Side-chain substitutions in a minibinder for a DeoR-type HTH protein

The surface this binder covers is a helical patch of leucines and other nonpolar side chains, edged by polar and acidic groups and adjoined by a loop rich in arginine and lysine. It belongs to an HTH deoR-type domain-containing protein from Bacillota.

Target sequence: MAKNMTPSERRETILNVLCKRRQDTIANLAHEFDVSVRTIKYDIEELTLAHPIETIRGRYGGGVKVADGYYIGRKYLKPNQQELLKRLSEQLTDEDKAVMDSILRDFAL

The binder has 75 residues and presents two helices to the target.

Starting sequence: SPTREELIALAHDIFDEIARYEIREVRRRMRAEGKPGSEEERREIREIRERLRRQRDAFIGILVRLVDRLEAEAQ

Modelled complex:
């Protein structure tokens, strides 16, 4: 990891990592970014103010995840579009339904 | 019930808006990193456009097949 990151750059990178991996542990993030666990906890608290990040209780100092379907830099379907696509998906079969459901996972909240 | 033309227009509305948003976010990030107009920026935008075009075309195909099937069943 780059040792000269500003706190703002580190927090942005953490968010990108979580959006790619969907979850991680505080301990692993501290190791990868070469900072203390306390520092990562502060970063997560700051990120949670503006992003749907959830804490996970458990071993290794606990973990963090981003809400299912959340990706940085992505536009999500409007509620009426989402409802229309869900209704259409019920009329699709097999492979077509799987593709539509994948689109809904990518763009519906 | 919607026509094929209406479903195609819906697909373009959805995926064009998503593309504009994602491209704007790439440009914002590249500017903040001191790389506006870079090859990296152009490559990322090209990949976004290609991915969303494939998703849009698959979406259209699914919807057109659904409409064709429902119209045939109504005969």
């Amino acid at each position: 990891m780059a040792k000269n990151m500003t706190p703002s750059e580190r927090r942005e990178t953490i968010l990108n990592v979580l959006c790619k991996r969907r979850q991680d542990t505080i301990a692993n993030l501290a190791h990868e970014f070469d900072v203390s666990v306390r520092t990562i906890k502060y970063d997560i608290e700051e990120l949670t103010l503006a992003h749907p990040i959830e804490t996970i209780r458990g071993r290794y100092g606990g973990g963090v995840k981003v809400a299912d379907g959340y990706y940085i830099g992505r536009k999500y379907l409007k509620p009426n579009q989402q409802e229309l696509l869900k209704r259409l998906s019920e009329q699709l079969t097999d492979e077509d339904k799987a593709v539509m459901d994948s689109i809904l996972r990518d763009f519906a909240l | 019930s919607p026509t094929r033309e209406e479903l195609i227009a819906l697909a373009h509305d959805i995926f064009d808006e998503i593309a504009r948003y994602e491209i704007r976010e790439v440009r914002r990030r590249m500017r903040a990193e001191g790389k506006p107009g870079s090859e990296e920026e152009r490559r990322e935008i090209r990949e976004i456009r290609e991915r969303l075009r494939r998703q849009r075309d698959a979406f259209i195909g699914i919807l057109v097949r659904l409409v064709d099937r429902l119209e045939a069943e109504a005969q």

All structures and binding effects described here come from computation, and none from experiment. Each round makes one substitution in the binder and compares the result with the working design, the best variant up to that point.

1. What happens when F15R puts a positive charge in place of an aromatic ring on the binder's first helix? Predicted affinity falls. Neither the starting design nor the variant has a reliably modelled position on the target, so contacts cannot explain the result. The site may prefer a nonpolar side chain, and F15 stays.

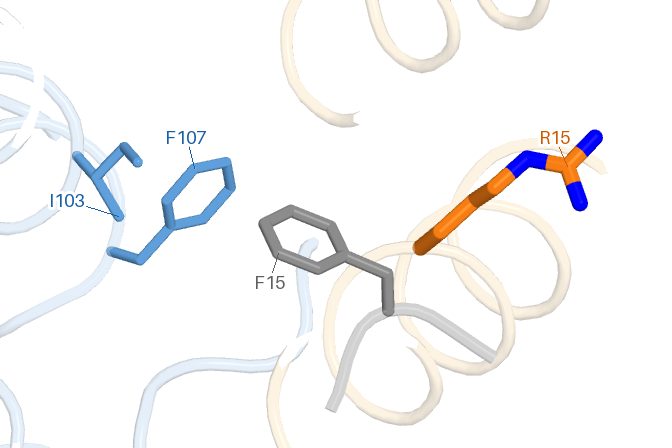
F15R with target I103 and F107, showing the old side chain in gray, the new one in orange and the target's residues in blue. These views use one predicted model apiece and draw its polar contacts as dashes; some don't hold up in repeat predictions, and the text doesn't count them.

2. How does the neighboring position respond to I14S? The variant is predicted to bind more weakly. Again there is no dependable complex to inspect. Serine is much smaller and more polar than isoleucine, so a loss of nonpolar surface is a reasonable guess. I14 is retained.

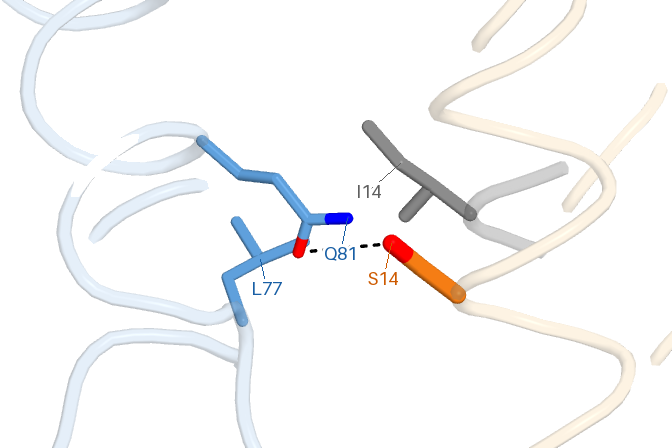
I14S with target L77 and Q81.

3. Does a much larger side chain, I18W, make a difference one turn along the same helix? Predicted affinity is about the same. Both residues are largely nonpolar, but with the binder's placement uncertain in both cases, we cannot say what the extra bulk touches. The working design keeps I18.

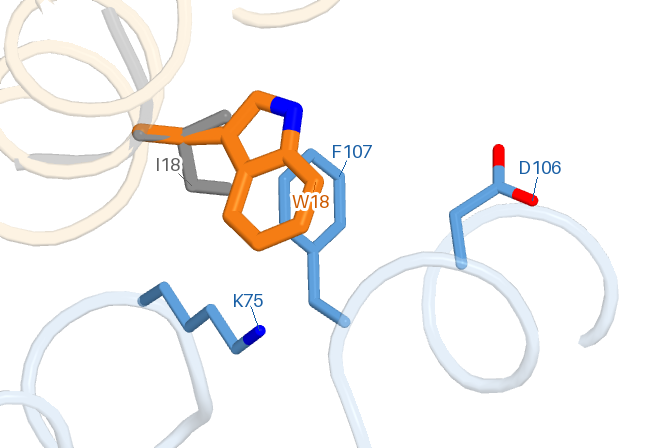
I18W with target K75, D106 and F107, the old binder laid onto the new pose.

4. What about removing a charge from the second helix with R65M? The calculation disfavors it, and R65 remains. Methionine is long and flexible like arginine but cannot form a salt bridge. That could matter, although neither version is placed securely enough to show it.

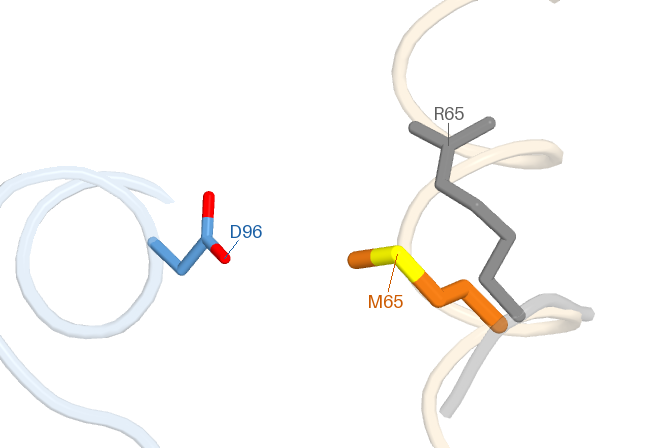
R65M with target D96, the old binder superimposed on the new pose.

5. And if L63V shortens a nearby side chain by one carbon? The modelled interface improves greatly, and this becomes the working design. The binder now takes a well-defined position, in which V63 only grazes target L88 and M100. Such light contact does not explain so large an effect. Perhaps the shorter side chain lets its neighbors settle against the target more easily.

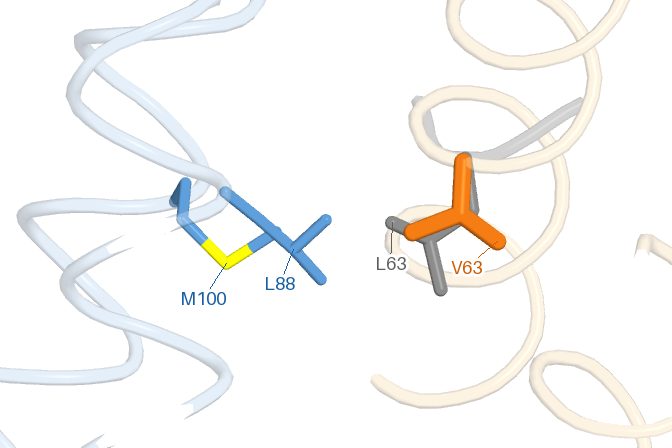
L63V with target L88 and M100.

6. Farther along the second helix, what does R69V do? It is expected to reduce affinity. Binder R69 donates a hydrogen bond to the backbone of target Q91, whereas valine makes no lasting contact. Valine has neither the reach nor a donor on its side chain, which probably accounts for the result. R69 stays.

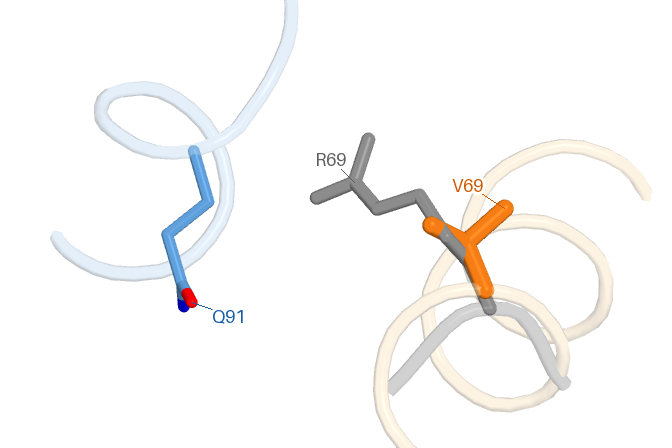
R69V with target Q91.

7. Back on the first helix, does trading an acid for a small neutral residue, E22T, matter? The calculation shows no clear preference. E22 only brushes target G73 and R74, and threonine has no persistent partner there. Apparently there is little to lose at this position, and the working design continues with E22.

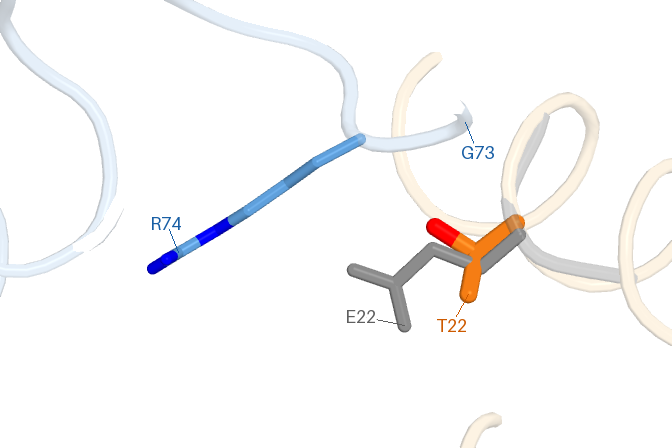
E22T with target G73 and R74.

8. What follows when E17S removes another acid from that helix? Predicted affinity rises, and S17 is carried forward. Glutamate lies against target K75 and forms a salt bridge with it. Serine instead hydrogen-bonds to the backbone of target R74, and the two residues also bond backbone to backbone. Binder D13 gains a salt bridge to target R74 and a hydrogen bond to target Q81, binder L10 trades target L84 for Q81, and binder E25 leaves target G73. The small side chain seems to allow a closer fit to the loop that outweighs the lost charge pair.

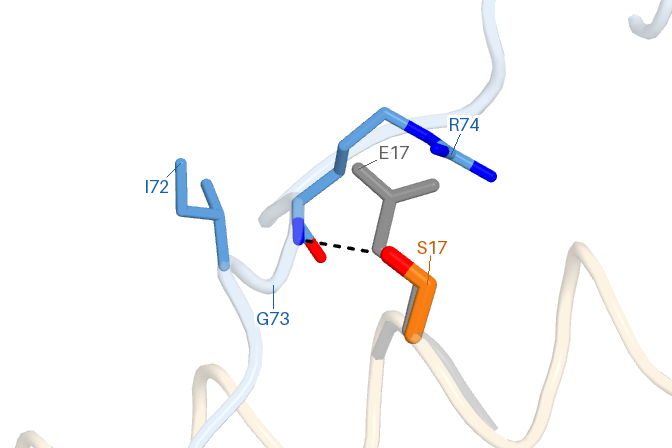
E17S with target I72, G73 and R74, the old binder laid onto the new pose.

9. How does an aromatic ring fare on the second helix, as L66F? The modelled interface deteriorates sharply. Leucine rests against target Q91 and L92, and phenylalanine keeps both while adding target L88. On the other helix, however, binder I14 loses target L85. The ring may make its extra contact at the expense of the overall fit, so L66 stays.

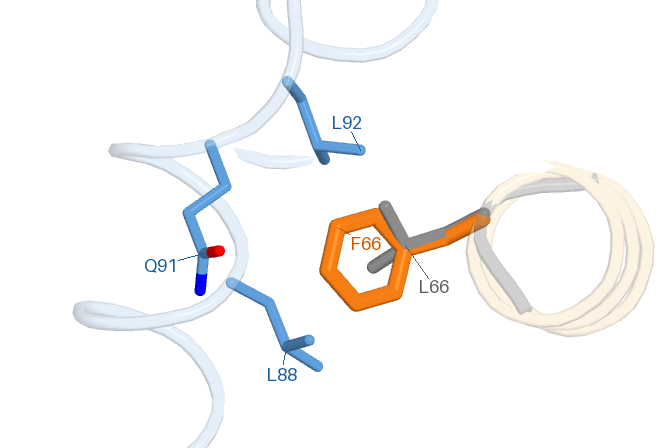
L66F with target L88, Q91 and L92, the old binder superimposed on the new pose.

10. What if an existing ring on that helix grows, through F59W? Predicted affinity falls steeply. Both rings meet target L85, M100 and I103, in the middle of the nonpolar patch, but binder I14 again loses target L85. A plausible reading is that phenylalanine already fills the space and tryptophan props the surfaces apart. F59 is kept.

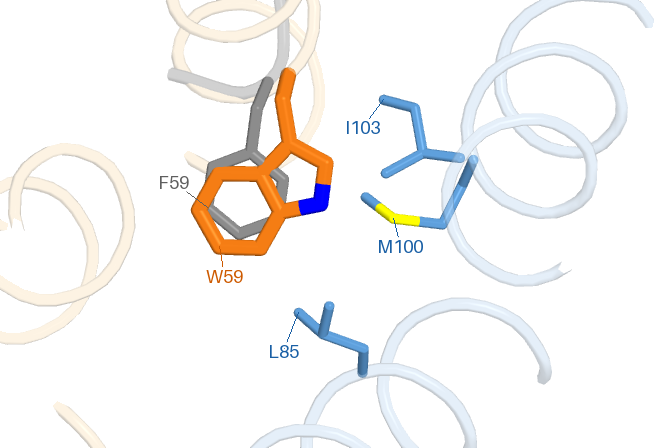
F59W with target L85, M100 and I103, the old binder laid onto the new pose.

11. Does shape count when size is constant, as in L66I? This variant is predicted to bind far more weakly, and L66 remains. Isoleucine keeps target L92 but loses Q91. Binder R69 gives up its hydrogen bond to that glutamine's backbone, and binder I14 parts from target L85. New contacts from binder L52 to target F107 and binder I62 to target M100 do not compensate. Branching next to the backbone may alter how the helix sits, and together with round 9 this suggests a site suited to leucine's shape.

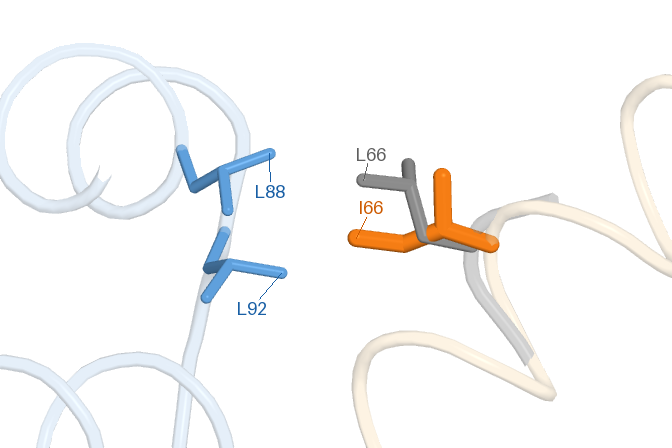
L66I with target L88 and L92, the old binder overlaid on the new pose.

12. What comes of cutting a first-helix tyrosine down to a methyl group with Y21A? The substitution is disfavored by the calculation. Y21 lies along target G73, R74 and K75, while alanine reaches only G73. Binder D13 also loses its salt bridge to target R74, and binder I14 loses target Q81 and L85. The broad ring appears to steady this helix against the loop, and it is retained.

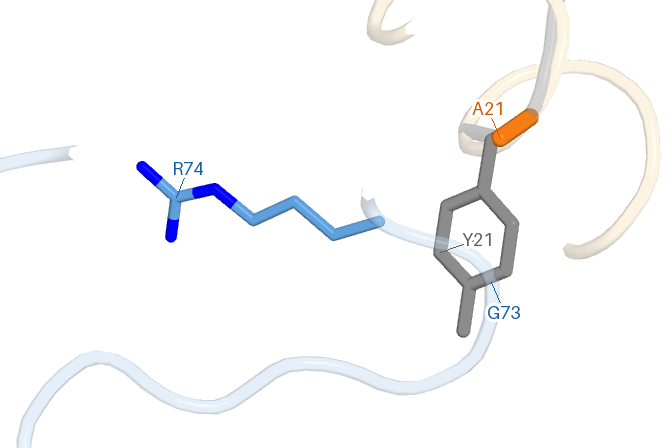
Y21A with target G73 and R74.

13. How does the second helix take I62N, a polar residue of similar size? Predicted affinity drops a long way. I62 touches target L92, D96 and V99, whereas the asparagine variant no longer has a trustworthy placement at all. Burying an amide beside leucine and valine probably costs hydrogen bonds to water that the target cannot replace. The working design is unchanged.

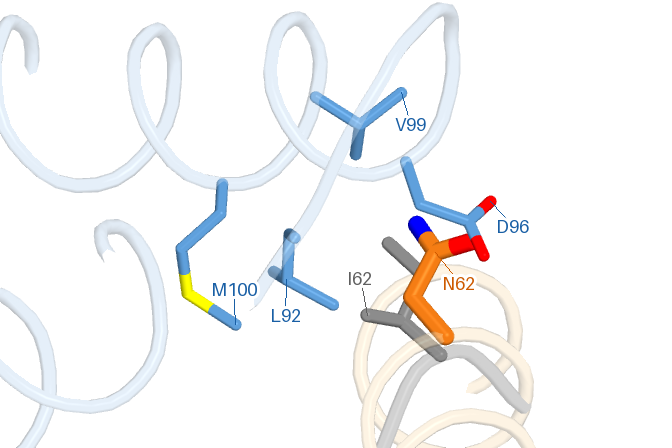
I62N with target L92, D96, V99 and M100, the variant laid onto the earlier design's pose.

14. And I62V, at the same position? It is expected to enhance affinity and joins the working design. Valine meets the same target residues, L92, D96 and V99, so the contacts do not reveal why. Taken with the asparagine result, it suggests that the site needs nonpolar character and accommodates a slightly smaller group more comfortably.

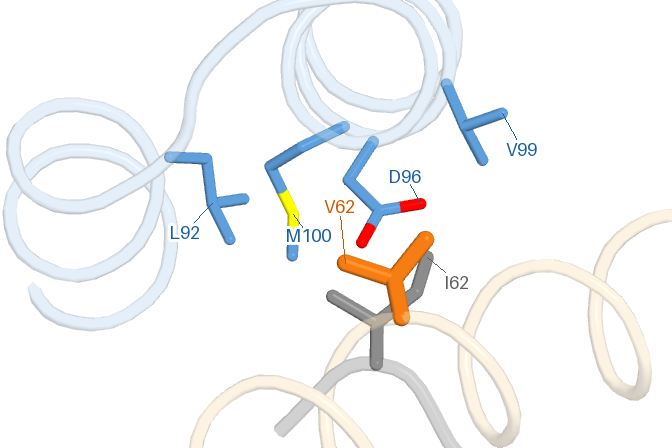
I62V with target L92, D96, V99 and M100.

15. What does a long, charged side chain do on the first helix, as I18R? The modelled interface deteriorates. Arginine preserves isoleucine's contact with target F107 and hydrogen-bonds to the backbone of target D106, but it also lies against the like-charged target R74. Binder L7, L10 and D13 gain interactions with target L88, L77 and K75, respectively, while binder D13 and I14 lose target Q81 and binder Y21 loses target K75. Since tryptophan is tolerated in round 3, albeit in an earlier design, repulsion is a likelier cause than size. I18 stays.

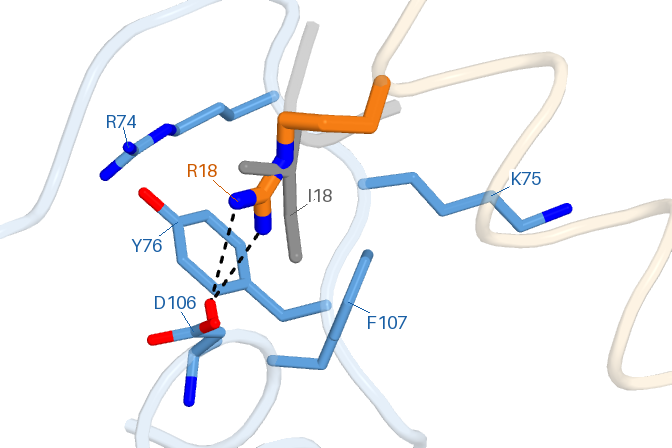
I18R with target R74, K75, Y76, D106 and F107.

16. Is anything altered when Q55M swaps an amide for a nonpolar chain on the second helix? Predicted affinity holds roughly level. Both residues touch target F107, but only glutamine hydrogen-bonds to target D106, and in the variant binder F15 loses target F107. Methionine's own packing may offset those losses, or the hydrogen bond may be worth little where water competes for it. Q55 is kept.

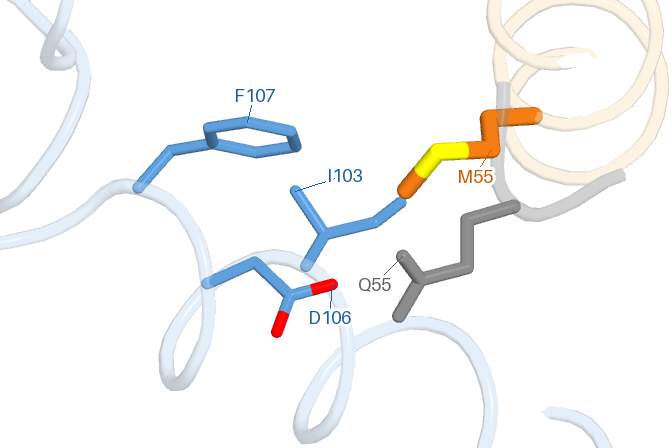
Q55M with target I103, D106 and F107.

17. With S17 and V62 now in the binder, what is the effect of restoring leucine through V63L? The variant is predicted to bind more weakly, so V63 remains. Either residue makes only glancing contact with target L88 and M100, though with leucine binder P2 loses target L84. The preference agrees with round 5 but is smaller, and this time the leucine version has a defined placement. An indirect effect on fit remains plausible.

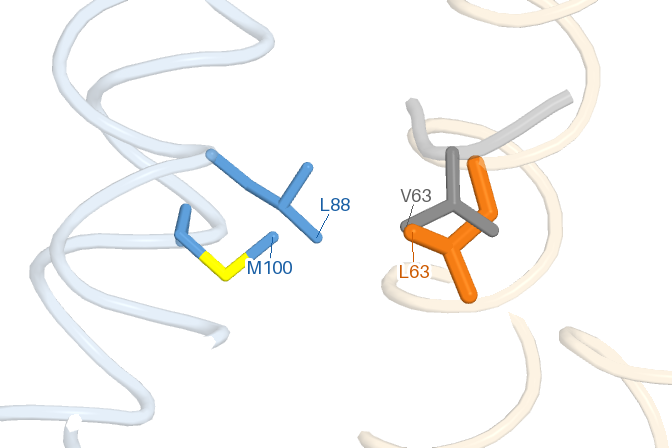
V63L with target L88 and M100.

18. What happens if F59R exchanges a second-helix ring for a charge? The calculation strongly disfavors it, and F59 stays. The binder shifts, with arginine leaving target L85 and M100, touching V99 and I103, hydrogen-bonding to S102 and forming a salt bridge with D106. Binder D13 switches from target Q81 to K75, binder I14 moves from target L77 to F107, and binder P2 loses target L84. The new polar bonds apparently cannot replace a ring seated in the nonpolar patch.

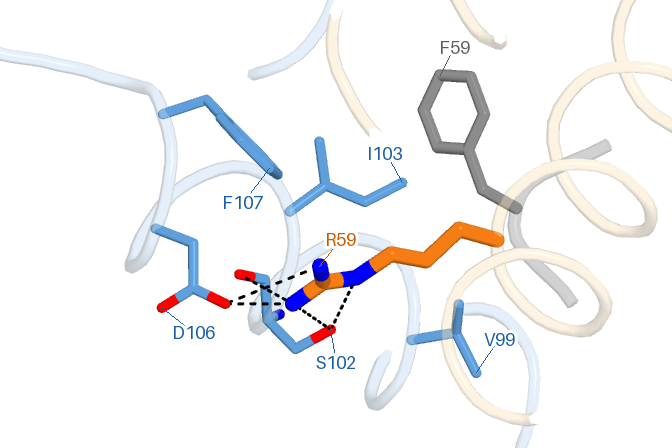
F59R with target V99, S102, I103, D106 and F107, the old binder laid onto the new pose.

The best design of the series carries E17S/I62V/L63V and is predicted to bind far more tightly than the start, with a well-defined modelled interface.

Final sequence: SPTREELIALAHDIFDSIARYEIREVRRRMRAEGKPGSEEERREIREIRERLRRQRDAFIGVVVRLVDRLEAEAQ

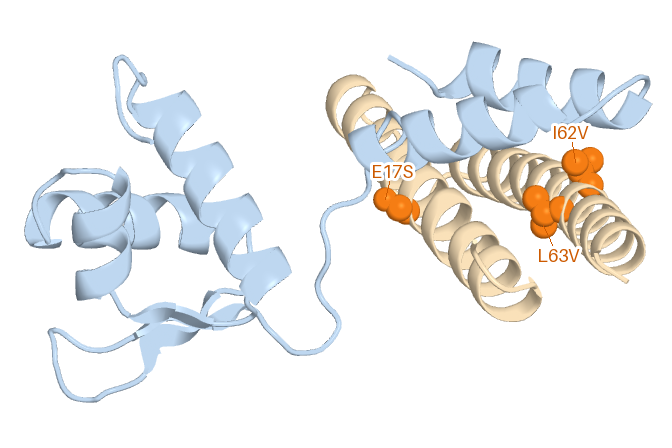
The whole final complex, with the target in pale blue, the binder in pale orange and the side chains of E17S/I62V/L63V as orange spheres.

What, then, does this target want from a binder? The predictions favor a nonpolar center of closely matched size. On the second helix, that means phenylalanine at 59 against target L85, M100 and I103, valine at 62 against target L92, D96 and V99, a compact valine at 63, and leucine at 66 against target L88 and L92. The first helix extends this surface, with I14 against target L77, Q81 and L85, F15 against target I103 and F107, and I18 against target F107.

Around that center, the predictions favor a small serine at 17 bonding to the backbone of target R74, and a broad tyrosine at 21 along the same loop. They also favor arginines at 65 and 69, which reach target D96 and the backbone of target Q91, respectively. Binder positions 22 and 55 tolerate the one alternative tried at each.

The calculations argue against polar or charged replacements at binder positions 14, 15, 59 and 62, extra bulk at 59, 63 and 66, isoleucine at 66, and a positive charge at 18 beside target R74. Several disfavored variants gain contacts locally while losing others elsewhere, so each side chain is best judged by how both helices fit in the modelled complex.